# Shaping a nanobody against a HicA family toxin

The target is a type II toxin-antitoxin system HicA family toxin from Streptomyces.

Target sequence: MKRRDLMKRLKQIAAEKEVDFTGPEGSGRGRHETYKIGAVKVHVPRHSEIAEGTAESIIRTAVSTPSSRAKKGRTE

Starting nanobody, numbered sequentially along the chain: QVQLQESGGGLVQPGGSLRLSCAASGFTINDYYMYWVRQAPEKGLEWVSTIYDKDDDIYYKDSVKGRFTVSRDNAKNTLYLQMNSLKPEDAAQYYCAKGNKYTFGFGREFDSRGQGTQVTVSS

In silico complex, binder last:
């Protein structure tokens, strides 16, 4: 999956849940950047092509984010 | 001074189409997240669509996907919302809103919005 397509998917998830999408955060020099979807952190690889299993795992984490209306808790 | 002015609303029958415009001044729409939001009577503000210039970062609320299309004309500094296959539940005051450059936000993160334009859908 292209990194830009994963990022677009993550932003769509945030919009539907009516929470902010923020980042990158931290001073990391590693192979990934940390973003937040509401209060939930996701760690996105820097390279332009992301393995499908990795992308699916990141998406599952993002989907677990409580919507702003429901306030259901999965926290980082 | 940042200003946004919506136009193009009106009365249409179910299944009809409207094209909304949002003329912006005081900033370049291409540099910011821009939003369409709507508000029905006695309801809260509802997100409809987001566009960010440089990457075709275009997002729609699921209930309007395939019916609504957001676009922009950078030469006119104007944002558009083409609304097709309109339904009674689409009736609302529609606003365009200016976000910031860095946060994909909702609600309280809007720097500015216009006065809105009314869309009415009735038989």
């Amino acid at each position: 999956m292209k990194r830009r397509d994963l990022m677009k998917r993550l932003k769509q998830i945030a919009a539907e849940k009516e929470v902010d999408f923020t980042g990158p955060e931290g001073s990391g020099r590693g192979r990934h950047e940390t973003y937040k979807i509401g209060a939930v952190k996701v760690h996105v690889p820097r390279h332009s092509e992301i393995a499908e299993g990795t992308a699916e795992s990141i998406i599952r984490t993002a989907v677990s984010t409580p919507s702003s209306r429901a306030k259901k808790g999965r926290t980082e | 001074q940042v200003q946004l002015q919506e136009s193009g609303g009106g009365l249409v029958q179910p299944g009809g189409s409207l094209r909304l415009s949002c003329a912006a001044s005081g900033f370049t729409i291409n540099d910011y997240y821009m939003y369409w939001v709507r508000q029905a009577p006695e309801k809260g503000l509802e997100w409809v669509s987001t566009i960010y210039d440089k990457d075709d970062d275009i997002y729609y609320k699921d209930s309007v996907k395939g019916r609504f299309t957001v676009s922009r004309d950078n030469a006119k500094n104007t944002l558009y919302l083409q609304m097709n296959s309109l339904k009674p539940e689409d009736a609302a005051q529609y606003y365009c809103a200016k976000g910031n450059k860095y946060t994909f936000g909702f609600g309280r993160e809007f720097d500015s919005r216009g006065q809105g334009t009314q869309v009415t859908v009735s038989s």

Every structure and binding outcome here is a computed prediction, and none comes from an assay.

## The nanobody's CDR loops

Round 1. What does D56G/F106Y do to the starting nanobody? D56 lies in CDR2 and F106 in CDR3, but this first incumbent has no reliable docked position, so their contacts are unknown.

Result: Computed binding is about the same, and the incumbent stays. Removing an acid and adding a ring hydroxyl leaves the placement unresolved.

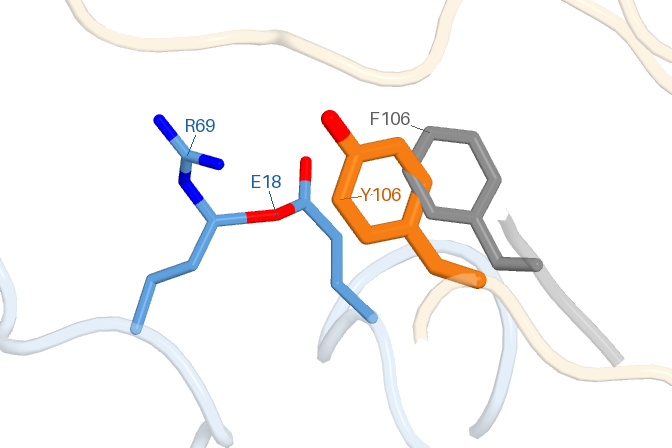
F106Y near target E18 and R69, with the old side chain gray, the new one orange and target residues blue. These views use one predicted model apiece and draw its polar contacts as dashes; the text counts only contacts that most of the models share.

Round 2. What about Y59E/F104G, which replaces aromatic rings in CDR2 and CDR3, neither with known partners?

Result: The pair is predicted to destabilize the complex. Lost hydrophobic surface could be responsible, but the model is too uncertain to say.

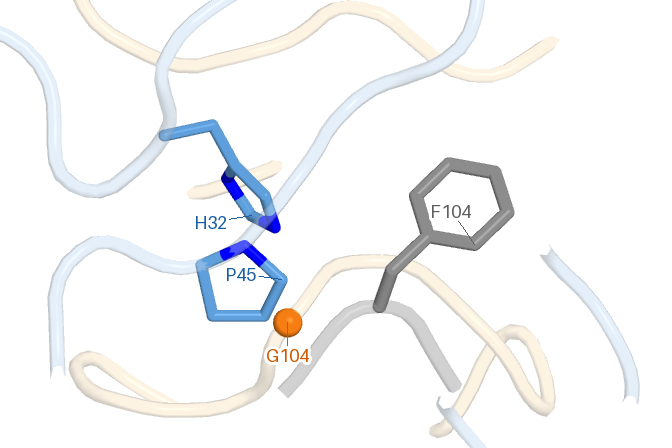
F104G near target H32 and P45, with the old binder laid onto the new pose.

Round 3. How does Y33Q/D57E fare? It trades a CDR1 ring for an amide and lengthens a CDR2 acid, both without assigned contacts.

Result: Computed binding goes down. No dependable structure emerges to show which mutation is responsible.

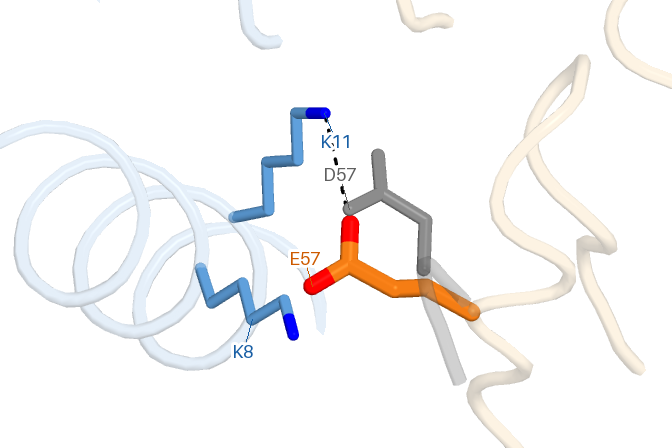
D57E beside target K8 and K11.

Round 4. What happens when F104T/G105A remodels neighboring CDR3 residues whose surroundings are still undefined?

Result: Predicted binding is essentially unchanged, so neither mutation is kept. The docking remains uncertain.

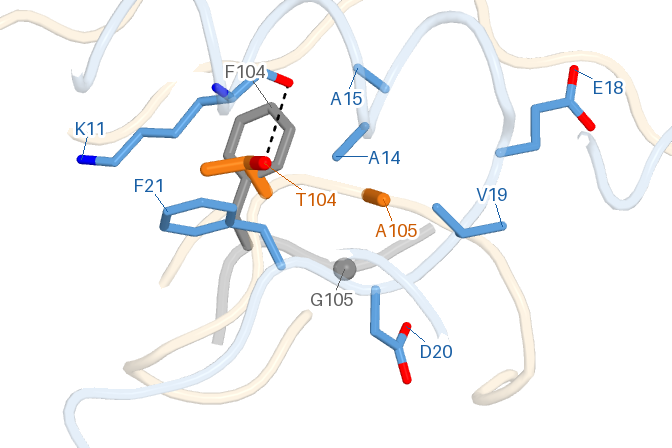
F104T/G105A among target K11, A15, D20 and F21.

Round 5. And Y59T/F104W, which shrinks one of the unplaced aromatic residues and enlarges the other?

Result: This variant is expected to be a weaker binder, with no trustworthy contacts to explain why.

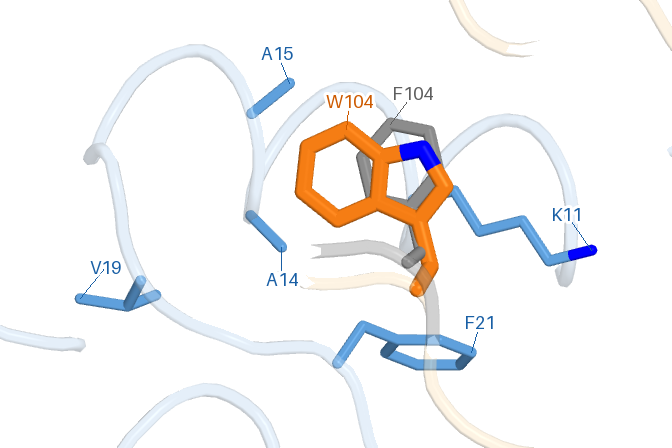
F104W near target K11, A15 and F21.

Round 6. What comes of D57E/F106M, pairing the longer CDR2 acid with a flexible methionine in CDR3? Neither original residue has an established partner.

Result: The pair is predicted to stabilize the complex and becomes the incumbent. A credible pose appears, in which binder E57 forms a salt bridge with target K11 and binder M106 rests against target E18. Glutamate's extra methylene may help it reach the lysine. Neither mutation can claim the gain alone, and D57E was not enough alongside Y33Q.

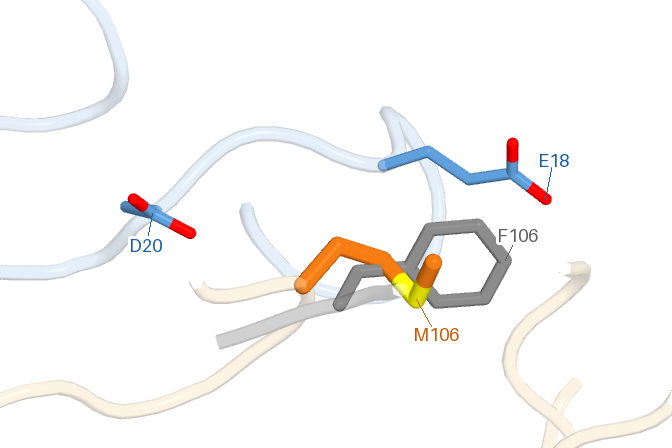
F106M beside target E18 and D20.

## The target helix and its adjoining loop

Round 7. What does Y59K/M106Y change? Binder Y59 lies against K8, K11 and Q12 of the target helix, while M106 meets target E18.

Result: Computed binding falls sharply, and the model no longer places the nanobody reliably. A lysine among target lysines probably adds repulsion while giving up the ring's packing, though M106Y may contribute too.

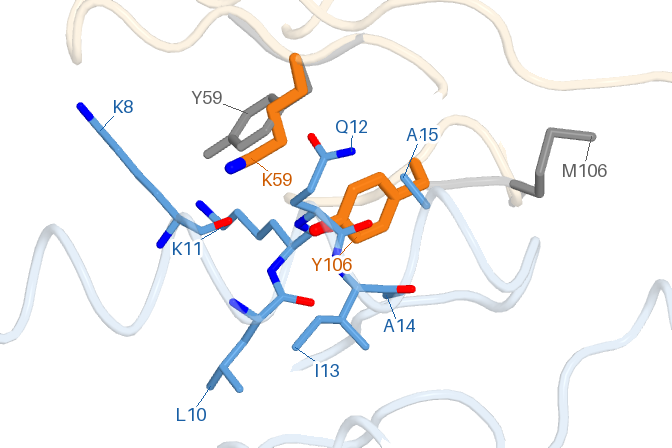
M106Y and Y59K laid onto the earlier pose, with target K8, K11, Q12 and A15.

Round 8. How does the complex respond to Y33V/G105N/R108Y? Binder Y33 hydrogen-bonds to target K11. In CDR3, G105 grazes target D20 and R108 has no consistent partner.

Result: The trio is predicted to destabilize it greatly, and the docking becomes uncertain. Valine cannot supply tyrosine's hydrogen bond, and replacing glycine may restrict the loop's shape.

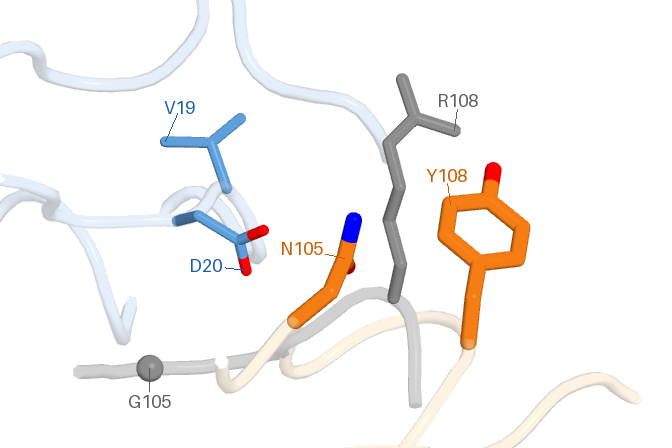
R108Y and G105N laid onto the earlier pose, near target V19 and D20.

Round 9. What if E57D/E109D shortens two acids? Binder E57 pairs with target K11, whereas E109 in CDR3 makes no lasting contact.

Result: Computed binding goes down. D57 only brushes target K8 and K11, D109 sits near the like charge of target D20, and binder E46 loses its packing against target R69. Both the missing salt bridge and the new repulsion are plausible causes.

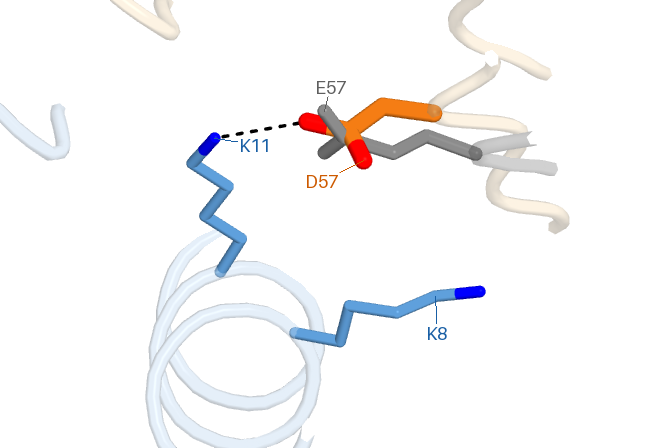
E57D beside target K8 and K11.

Round 10. What is the effect of Y59E/F104N? Binder Y59 covers target K8, K11 and Q12. F104 nestles against target K11, A15 and F21, and its backbone hydrogen-bonds to that of F21.

Result: A much weaker binder is expected, and its position cannot be trusted. Glutamate might seem a natural match for nearby lysines, but their long hydrocarbon stems may favor a ring. Losing F104 at the same time blurs that inference.

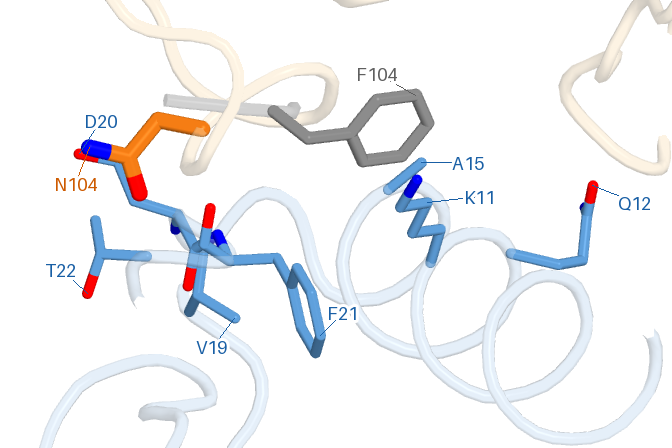
F104N laid onto the earlier pose, near target K11, A15 and F21.

Round 11. Where does Y33L/R108K lead? It replaces the tyrosine bonded to target K11 and keeps the positive charge at binder position 108, which has no regular contact.

Result: Computed binding drops steeply, leaving no dependable pose. Glutamine, valine and leucine at position 33 have all appeared in losing variants, suggesting that tyrosine's hydroxyl and reach matter, although none came alone.

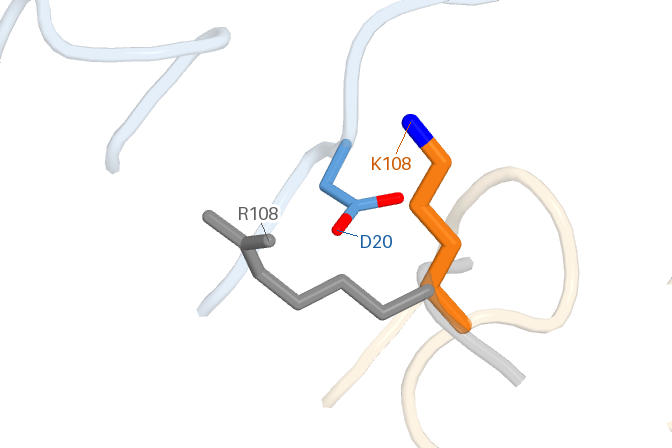
R108K near target D20.

## The rim of the interface

Round 12. What follows from the smaller side chains of I29S/Y52G/T103S? I29 in CDR1 and Y52 in CDR2 have no consistent target partners, while T103 in CDR3 leans on target D20 and T22.

Result: Computed binding goes up, and all three mutations join the incumbent. None of the new residues holds a regular target contact, so direct interactions don't explain the gain. The loops may simply settle differently.

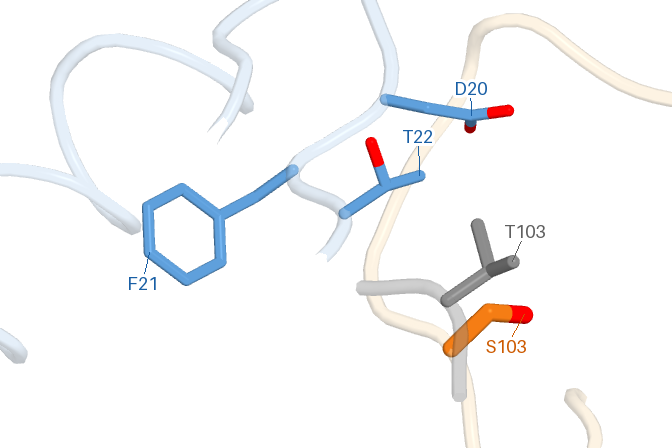
T103S beside target D20, F21 and T22.

Round 13. How does D56E/R108L compare? In this incumbent, binder D56 has a backbone hydrogen bond with target K8, and R108 now forms a salt bridge with target D20.

Result: The pair is predicted to destabilize the complex severely. Neither replacement stays in touch with the target. Leucine cannot pair with an acid, and the longer side chain at 56 may shift CDR2.

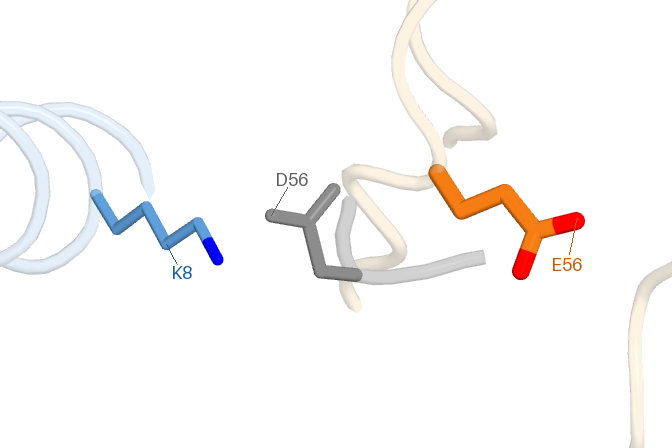
D56E near target K8.

Round 14. What happens when S29I/E57D/M106F restores three starting residues? Binder S29 has no regular partner and E57 pairs with target K11. M106 touches target E18 and has a backbone hydrogen bond with target D20.

Result: This is expected to be a weaker binder. D57 merely skims K11, F106 keeps the E18 packing without the D20 bond, and I29 remains uninvolved. As in round 9, aspartate appears too short for the salt bridge.

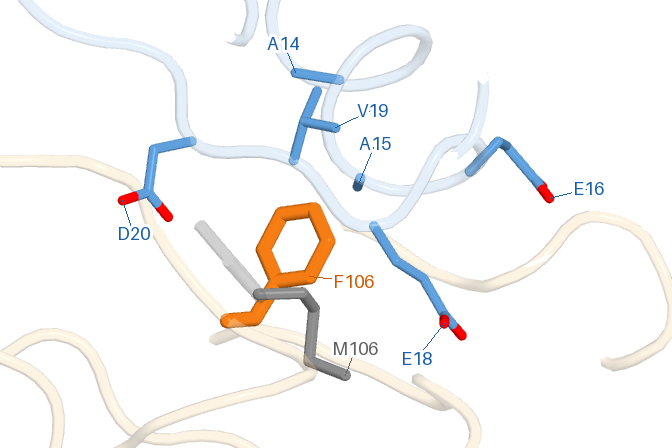
M106F near target A15, E18 and D20.

Round 15. What does D56W/Y59T do in CDR2? Binder D56 has its backbone bond with target K8, and Y59 spans target K8, K11 and Q12.

Result: Computed binding plunges, and the nanobody's placement becomes unclear. Threonine probably cannot cover the helix as tyrosine does, and tryptophan may crowd its neighbors.

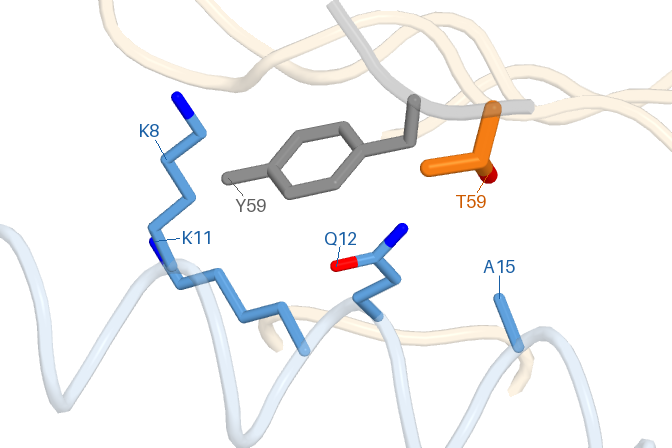
Y59T beside target K8, K11, Q12 and A15.

Round 16. What about D31T/E109G, which removes acids from CDR1 and CDR3? Neither consistently touches the target.

Result: The mutations are predicted to stabilize the complex, and both are carried forward. The new residues also lack regular contacts, but binder R108 gains a backbone hydrogen bond with target D20. Less negative charge or more flexibility may help CDR3 approach this acidic loop, though the two mutations' effects cannot be separated.

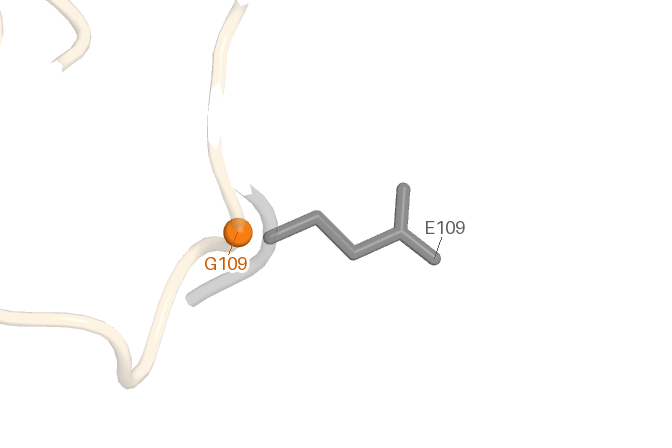
E109G, with no target residue close enough to be drawn.

## The backbone contacts at target D20 and F21

Round 17. How does F104L/G107I play out? Binder F104 sits against target K11 and F21, pairing backbones with F21, while G107 makes a backbone hydrogen bond with target D20.

Result: A far weaker binder is expected. L104 retains only its packing on F21, and I107 scarcely reaches D20. Binder D56 and M106 also lose their backbone bonds with target K8 and D20, respectively. Losses this widespread suggest that the missing ring, the bulk replacing glycine, or both shift the whole fit.

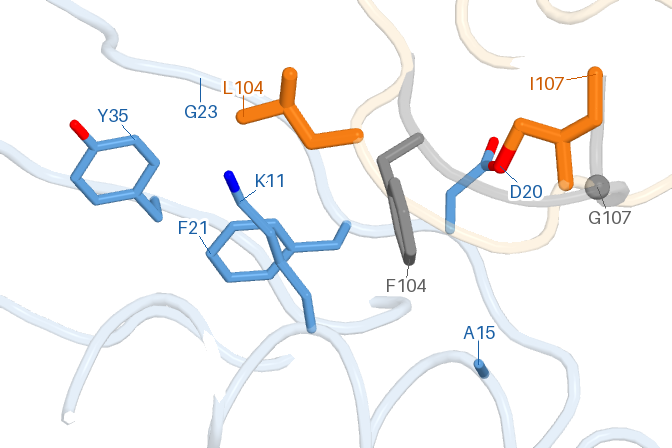
F104L/G107I among target K11, A15, D20 and F21.

Round 18. What does D56Y/Y102N/M106K bring? Binder D56 now has a salt bridge with target R4 besides its backbone bond with target K8. In CDR3, Y102 grazes target T22, and M106 contacts target E18 and D20.

Result: Computed binding goes down, even though K106 keeps methionine's contacts and adds a salt bridge with E18. Y56 keeps the K8 bond but only packs against R4, and N102 loses touch. The new charge pair may not repay what is lost elsewhere.

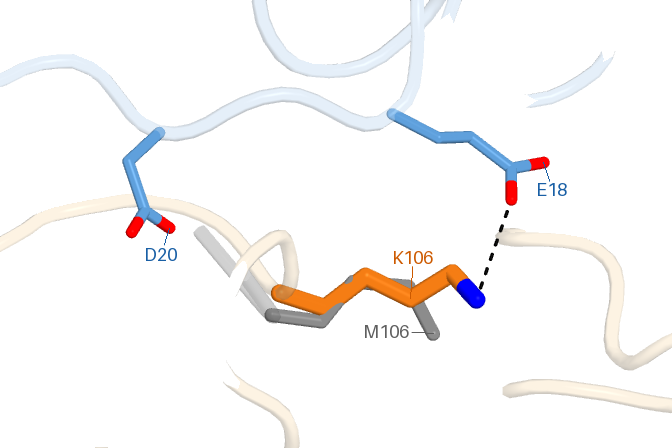
M106K beside target E18 and D20.

Round 19. And what of Y59T/R108S? Binder Y59 rests on target K8, K11 and Q12, and R108 has a backbone hydrogen bond with target D20.

Result: The pair is predicted to destabilize the complex greatly, leaving no reliable docking. Every variant replacing Y59 has lost ground, which points to a need for its ring, although each carried another mutation.

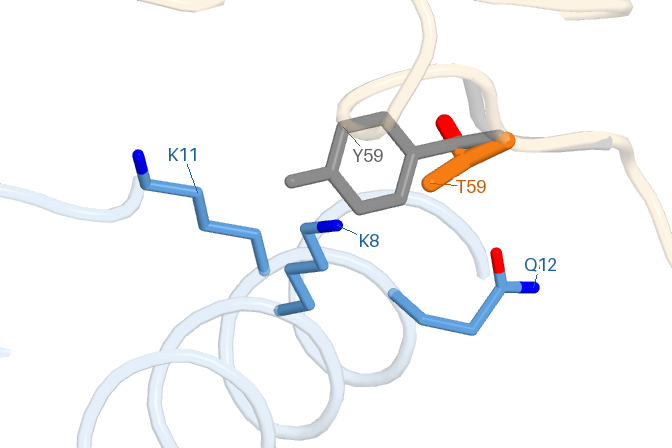
Y59T laid onto the earlier pose, near target K8, K11 and Q12.

## The whole interface

The best design is the incumbent from round 16, carrying I29S/D31T/Y52G/D57E/T103S/F106M/E109G. It is expected to be a far stronger binder than the start, and its interface is modelled with moderate confidence.

Final sequence: QVQLQESGGGLVQPGGSLRLSCAASGFTSNTYYMYWVRQAPEKGLEWVSTIGDKDDEIYYKDSVKGRFTVSRDNAKNTLYLQMNSLKPEDAAQYYCAKGNKYSFGMGRGFDSRGQGTQVTVSS

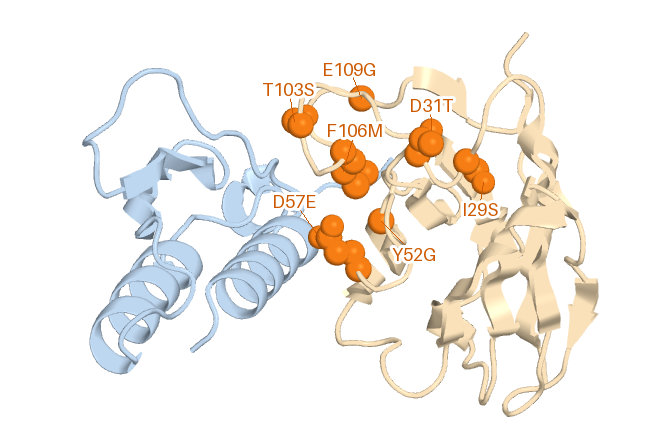
The final complex, with the target pale blue, the binder pale orange and side chains that differ from the start as orange spheres.

What does this target want from a binder? Mutations always came in groups, so preferences at single positions are inferences. Along the target helix, the predictions favor aromatic packing combined with well-placed acids. Binder Y59 covers target K8, K11 and Q12, binder Y33 and E57 offer a hydrogen bond and a salt bridge to target K11, and binder D56 pairs with target R4.

Along the target loop, they favor phenylalanine at binder position 104 against target F21, methionine at 106 against target E18, and glycine at 107 and arginine at 108 for backbone bonds with target D20. Binder S103 also hydrogen-bonds to D20 in the final model. The unmutated framework takes part too, with binder W47 against target A15, E16 and E18, and binder K61 paired with target E16.

The predictions argue against giving up the rings at binder positions 33, 59 and 104, shortening the acid at 57, adding bulk at 56 or 107, or placing an acid near target D20. They favor a binder that presents rings and acids to the basic helix while letting CDR3 lie close along the neighboring loop.